Scientist: An arginine on one strand of the target, a serine hydroxymethyltransferase-like domain-containing protein from Sar, offers a positive charge to a 77-residue minibinder.

The target reads: MLQGGPHNVQIAALATQLMEVKTPEFAEYMKQVVANCRALAKVLIDAGEKLITDGTDNHLLMWDVRPHKLTGSKVEKLLEYANITVNKNSVVGDKSALTPGGIRIGTPALTTRGFNETEFEQIGHFLIRSIKIAVRVQEATGKKLVDFEKALKDDEEVKQLHDDVKALAVQFSIPGN

The starting binder reads: SADMVEFKRLLALFLKAANEQDLSFQQYDPEDPESLKRVKRAVAETRRMYHRLMAQPDKMARHAAEAARRLGIHHHH

Modelled complex:
């Protein structure tokens, strides 16, 4: 429902469509993409999260979840259950990486749907909630992703997060029919 | 127009930098300090290209306003 994954392809596609006659619209879009990334980054940084990027003039950030002793795969899976799509970040040369340490999040896709800083601040708080849930679930299930995932399916906080994410997402999908 | 050609050129440079940034994220290894340096350089380069690109619409707007003044045409609002 909420997609934070697509990055450069979204920018390229929109620029191609807006070229020649809609340069002001592309400029406004790119400003909003960066403003949204700054808003998201600020919420995470203020909460004590570690970002590889500073996020101030960029459409993309990378969130390092290793300080929580979590993997990108665990966080990505929890967010998937909460209906938030992000990309886990693998290491160089690892074609079957089991424990990527980061999460890549871009702002172009949701900005195209009309999200602004207010919505990206809410997304930041959803991400902070997801980390707290993930730490608790990992403490109960240990290291294995399969045990972690099994516990997510019936977790009440994950269900509540999903419902809160859905409540935000439906506000922006109904006019876009 | 020459302004639009330059905008397209700057857009291509920005997209190239953004692609290198995405590659640097994909190649990031917390155990490799050089991978972090590559990420930071790619982020900085993408930031530089963004600012260059975004300066172009302002320049184009100034050129259009100047042309309108010379012709007695005002395109405010």

Colleague: All the structures and binding effects here are computed predictions, not laboratory measurements.

Scientist: Should I expect changing the binder's L to D at position 15, F to E at 25 and Q to E at 26 to leave binding intact, or alter it?

Colleague: Alter it, for the worse, by prediction. L15 rests on target I11 and A12, F25 lies against target T53, L60, M62 and R104, and F25 and Q26 form backbone hydrogen bonds with target N89. The variant has no reliable placement. Burying acids there is probably costly, though no single change can be blamed.

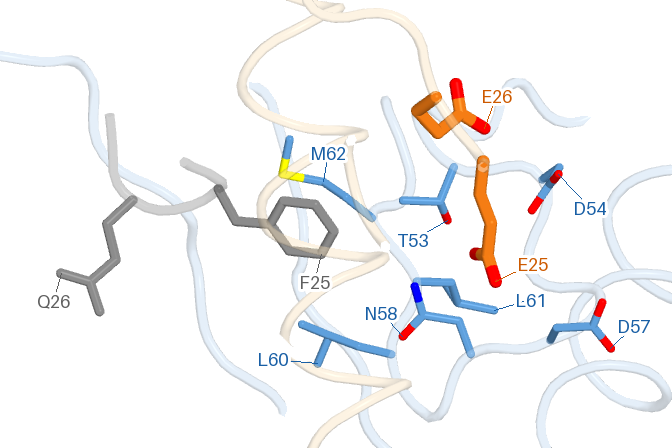
F to E at 25 and Q to E at 26 are overlaid on the earlier pose, old side chains gray and new orange, with target residues including T53, L60 and M62 blue. The close-ups each come from a single predicted structure, whose polar contacts are dashed; the text goes by what most predictions agree on, which may be fewer bonds.

Scientist: Would L to V at position 11, N to H at 19 and D to W at 22 count as affinity-maturing?

Colleague: No, they erode predicted affinity. L11 touches target A15, M19 and F26, N19 hydrogen-bonds to target N8, and D22 forms a salt bridge with that arginine, R104. The new arrangement is uncertain, but valine has less reach and tryptophan cannot pair charges.

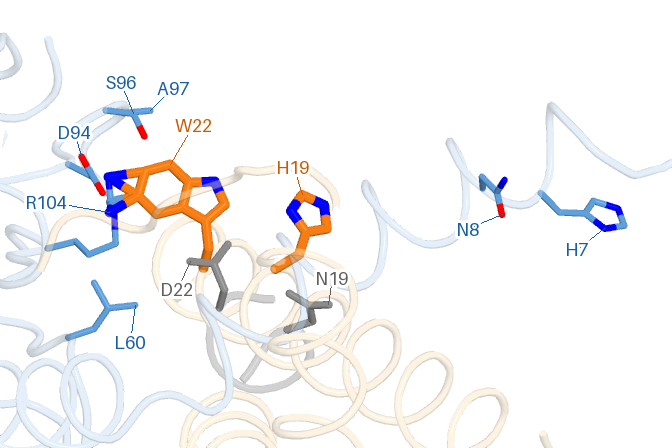
D to W at 22 and N to H at 19 appear with target N8 and R104.

Scientist: Is binding enhanced by K to R at position 8, M to Q at 54 and P to E at 57?

Colleague: No, it is predicted to diminish, with no dependable pose. K8 contacts target M19 and E20, M54 lies on target A27, M30 and K31, and P57 meets target T23 and A27. More polar side chains may suit that helical surface poorly.

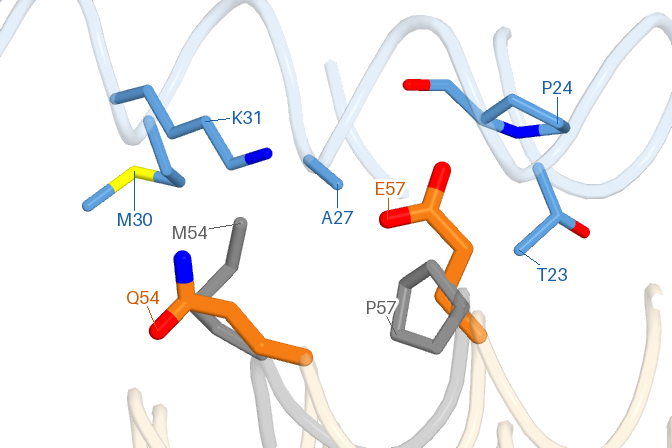
P to E at 57 and M to Q at 54 appear with target T23, A27 and M30.

Scientist: Characterise the outcome of R to H at position 47.

Colleague: Essentially unchanged binding, as modelled, so the start remains the current lead. From the binder's second helix, either side chain leans on target D57, which may explain the tie.

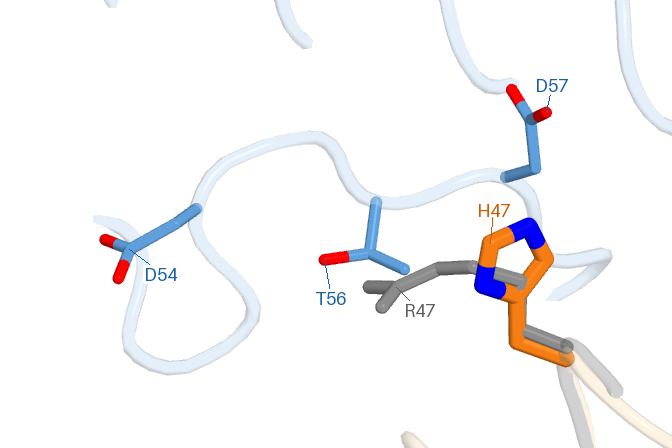
R to H at 47 is shown with target D54, T56 and D57.

Scientist: Does Q to Y at position 21 give higher affinity than the current lead?

Colleague: No, predicted affinity is lower. Q21, in the first helix, hydrogen-bonds to target N58 and touches its L60. The variant cannot be placed confidently; perhaps the ring fits poorly in this version of the binder.

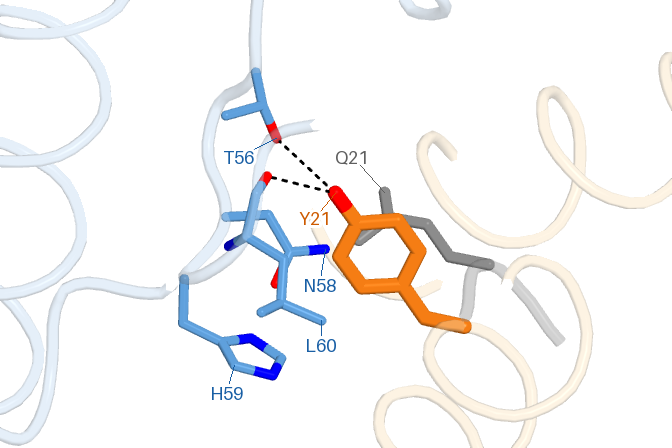
Q to Y at 21 is shown with target N58, H59 and L60.

Scientist: Should I expect N to S at position 19 to leave binding intact?

Colleague: Yes, intact in the prediction, though the change is not kept. The first helix's hydrogen bond from this position to target N8 fades to a glancing contact, suggesting it contributes little.

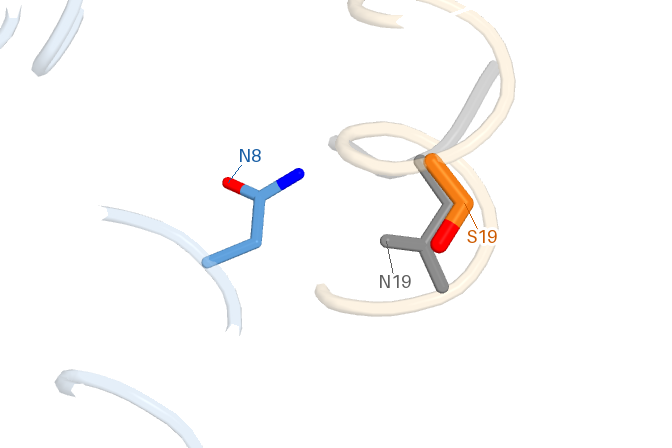
N to S at 19 is shown with target N8.

Scientist: Would M to Y at position 54 be considered affinity-maturing?

Colleague: No, computed affinity erodes, and the binder's position becomes uncertain. Flexible methionine can mould itself to target A27, M30 and K31, as a rigid ring probably cannot.

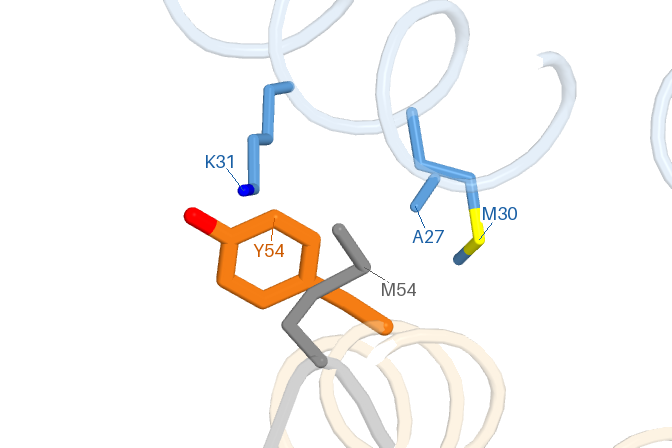
M to Y at 54 is shown with target A27, M30 and K31.

Scientist: Is binding enhanced by K to A at position 8?

Colleague: No, modelled binding is diminished, without a trustworthy pose. This first-helix lysine lies along target M19 and forms a salt bridge with its E20. Alanine lacks both the length and the charge, a likely cause.

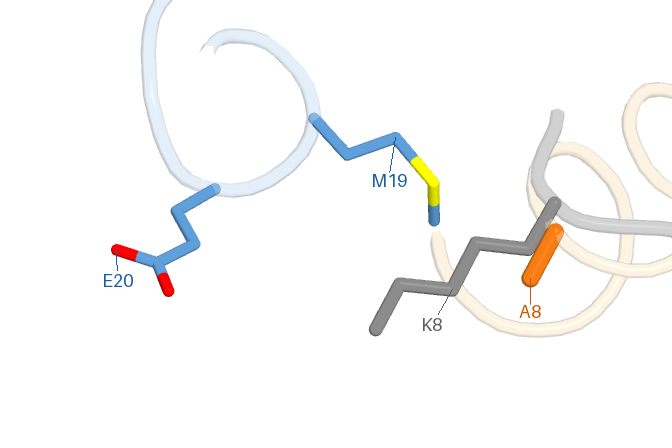
K to A at 8 is shown with target M19 and E20.

Scientist: Characterise A to N at position 18, Q to H at 26 and R to H at 47 together.

Colleague: Impaired binding is predicted. Originally, A18 and Q26 make backbone hydrogen bonds with target N8 and N89 respectively, and R47 touches target D57; the new contacts are unclear. Histidine at 47 is tolerated alone, so suspicion falls on the other changes or the combination.

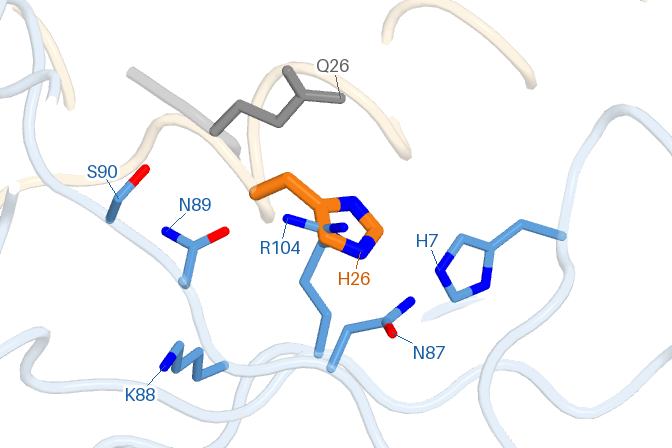
Q to H at 26 is overlaid on the earlier pose, with target N89 and R104.

Scientist: Does R to K at position 47 enhance affinity over the current lead?

Colleague: Yes, predicted affinity is enhanced, and this variant becomes the current lead. Lysine keeps the contact with target D57 and adds a salt bridge to target D54 and a hydrogen bond to target T56. Its compact charged tip may fit this acidic loop better. Elsewhere, binder F14 leaves target I11.

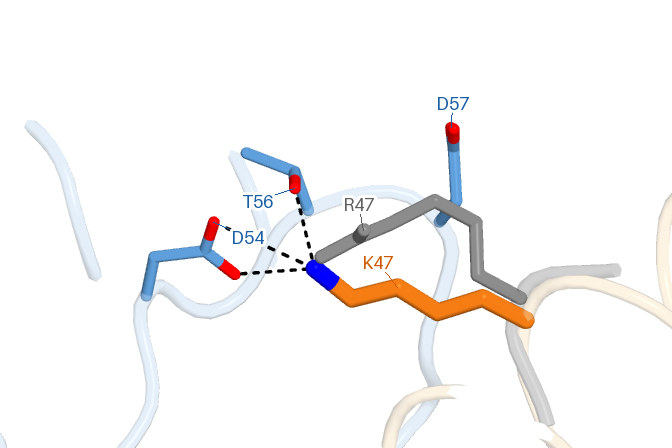
R to K at 47 is shown with target D54, T56 and D57.

Scientist: Should I expect T to Q at position 46, M to W at 54 and P to N at 57 to alter binding?

Colleague: Yes, much for the worse, by prediction. T46 only grazes target N58 and H59, while M54 and P57 cover the target helix around A27. No convincing pose emerges. Tryptophan may share tyrosine's difficulty at 54, but its effect is not isolated.

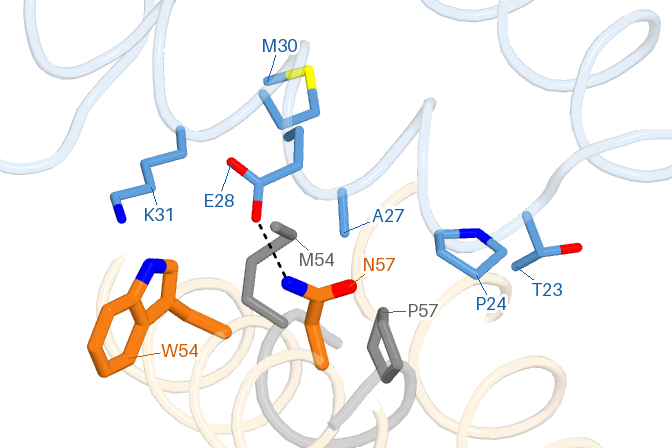
M to W at 54 and P to N at 57 appear with target T23, A27 and K31.

Scientist: Would F to Y at position 14, P to L at 57 and A to R at 64 mature affinity?

Colleague: Yes, they mature predicted affinity, and all three are carried forward. Y14 retains the contact with target M30 and adds a hydrogen bond to target H59. L57 lies against target F26 and A27, where proline meets T23 and A27. Unlike alanine, which has no steady contact, R64 reaches target P24 and hydrogen-bonds to its T23. Any of these could contribute.

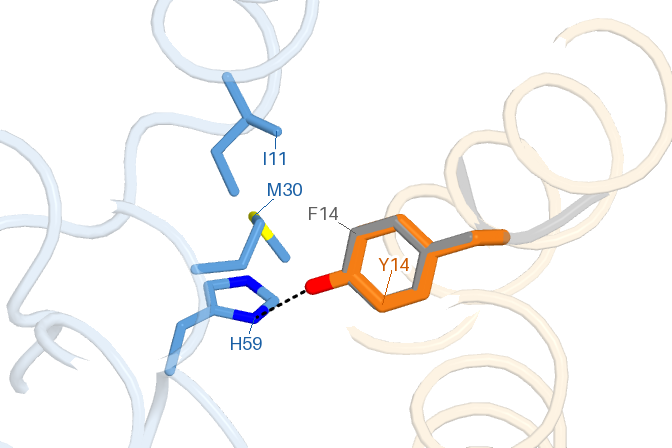
F to Y at 14 is shown with target I11, M30 and H59.

Scientist: Is binding enhanced by V to S at position 43?

Colleague: Yes, enhanced as modelled, so serine joins the current lead. Both side chains merely brush target T53 and N58 from the second helix. Binder Q26 gains contact with target R104, while F25 loses its backbone hydrogen bond with target N89. These contacts do not clearly explain the gain.

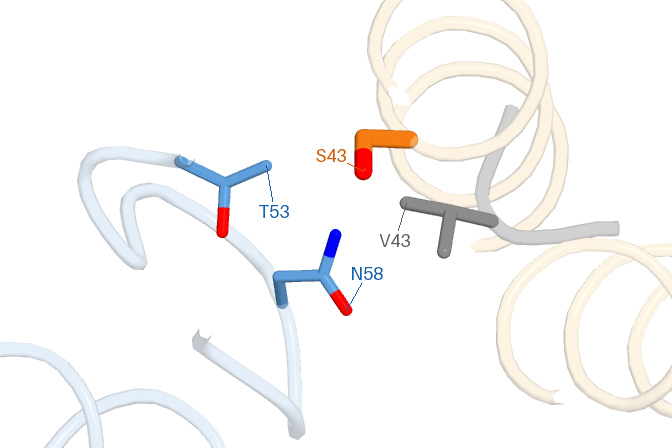
V to S at 43 is shown with target T53 and N58.

Scientist: Characterise Q to Y at position 21 in this background.

Colleague: Predicted binding is about unchanged, so glutamine stays. Tyrosine rests on target N58 and L60 without glutamine's hydrogen bond. Binder S43 and T46 gain contacts with target N58, and K47 a salt bridge with target D57. However, Y14 and H51 lose hydrogen bonds to target H59 and D57, and Y28 leaves target M62. These shifts may cancel. Since the same change sets the starting design back, context appears to matter.

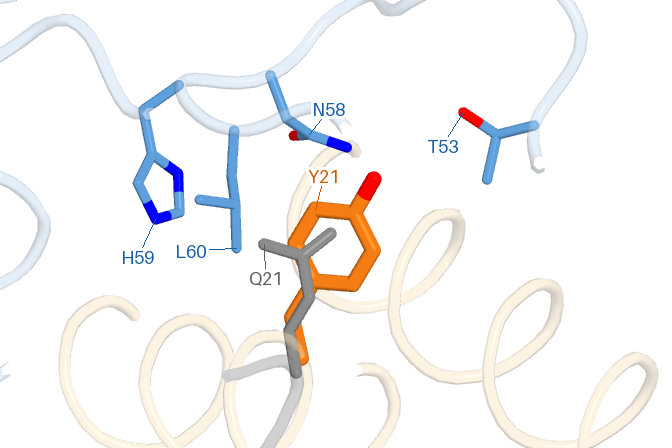
Q to Y at 21 is shown with target T53, N58, H59 and L60.

Scientist: Does F to I at position 7 raise affinity over the current lead?

Colleague: No, predicted affinity is greatly diminished. The first-helix ring sits against target T23 and F26, whereas isoleucine touches target M19 instead, and binder Y28 loses target M62. A shorter, branched side chain probably cannot replace that aromatic contact.

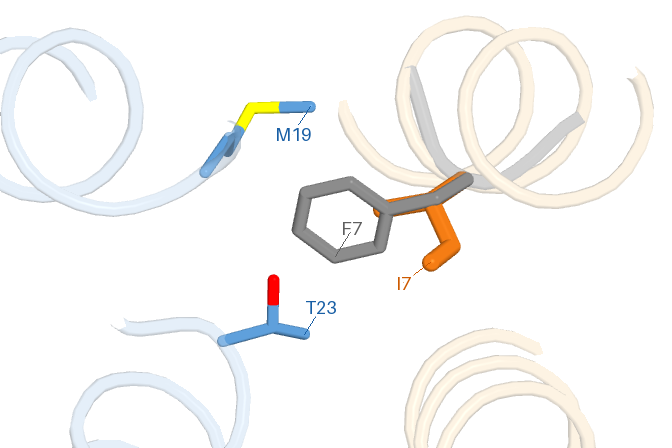
F to I at 7 appears with target M19 and T23, the old binder overlaid on the new pose.

Scientist: Should I expect A to K at position 44 to leave binding intact?

Colleague: Yes, it is predicted to stay intact, and the change is not kept. Neither residue at this second-helix position steadily touches the target, which probably explains why.

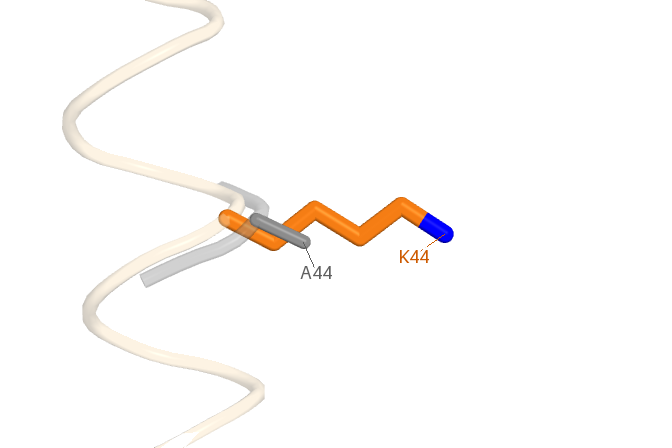
A to K at 44 is shown, with no target residue close enough to draw.

Scientist: Which design is best overall?

Colleague: The one carrying Y14, S43, K47, L57 and R64. It is predicted to bind far better than the start, with a confidently modelled interface.

Its sequence is: SADMVEFKRLLALYLKAANEQDLSFQQYDPEDPESLKRVKRASAETKRMYHRLMAQLDKMARHRAEAARRLGIHHHH

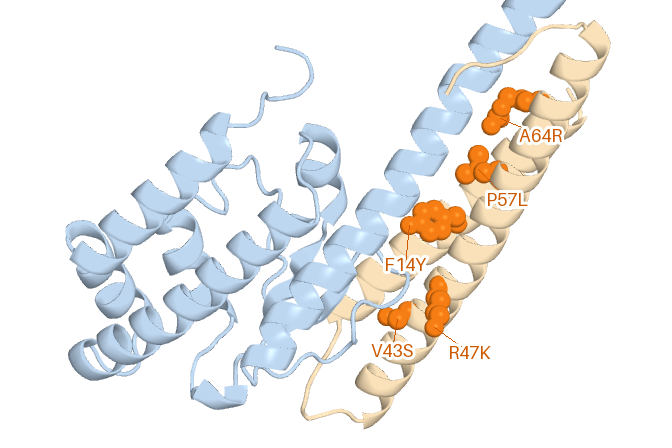
The final complex has the target pale blue, the binder pale orange and side chains differing from the start as orange spheres.

Scientist: So what does this target want from a binder?

Colleague: The predictions favor hydrophobic cover on two surfaces. Binder F7, L11, Y14, Y50, M54 and L57 cover the target's helical stretch from T23 to V34, while binder F25 and Y28 cover the patch around target I52, L60 and M62. Position 7 prefers its aromatic ring to isoleucine, and 54 prefers flexible methionine to tyrosine.

Around these, they favor matched polar partners: binder D22 for target R104, Q21 for target N58, and K47 and H51 for the acidic loop around target D57. Lysine does best of the residues tried at 47, although its bonds to target D54 and T56 do not persist in the final model. Y14 and R64 add hydrogen bonds, but are supported only as a group with L57. The predictions argue against trimming K8 to alanine and, less directly, against putting acids on the hydrophobic patches.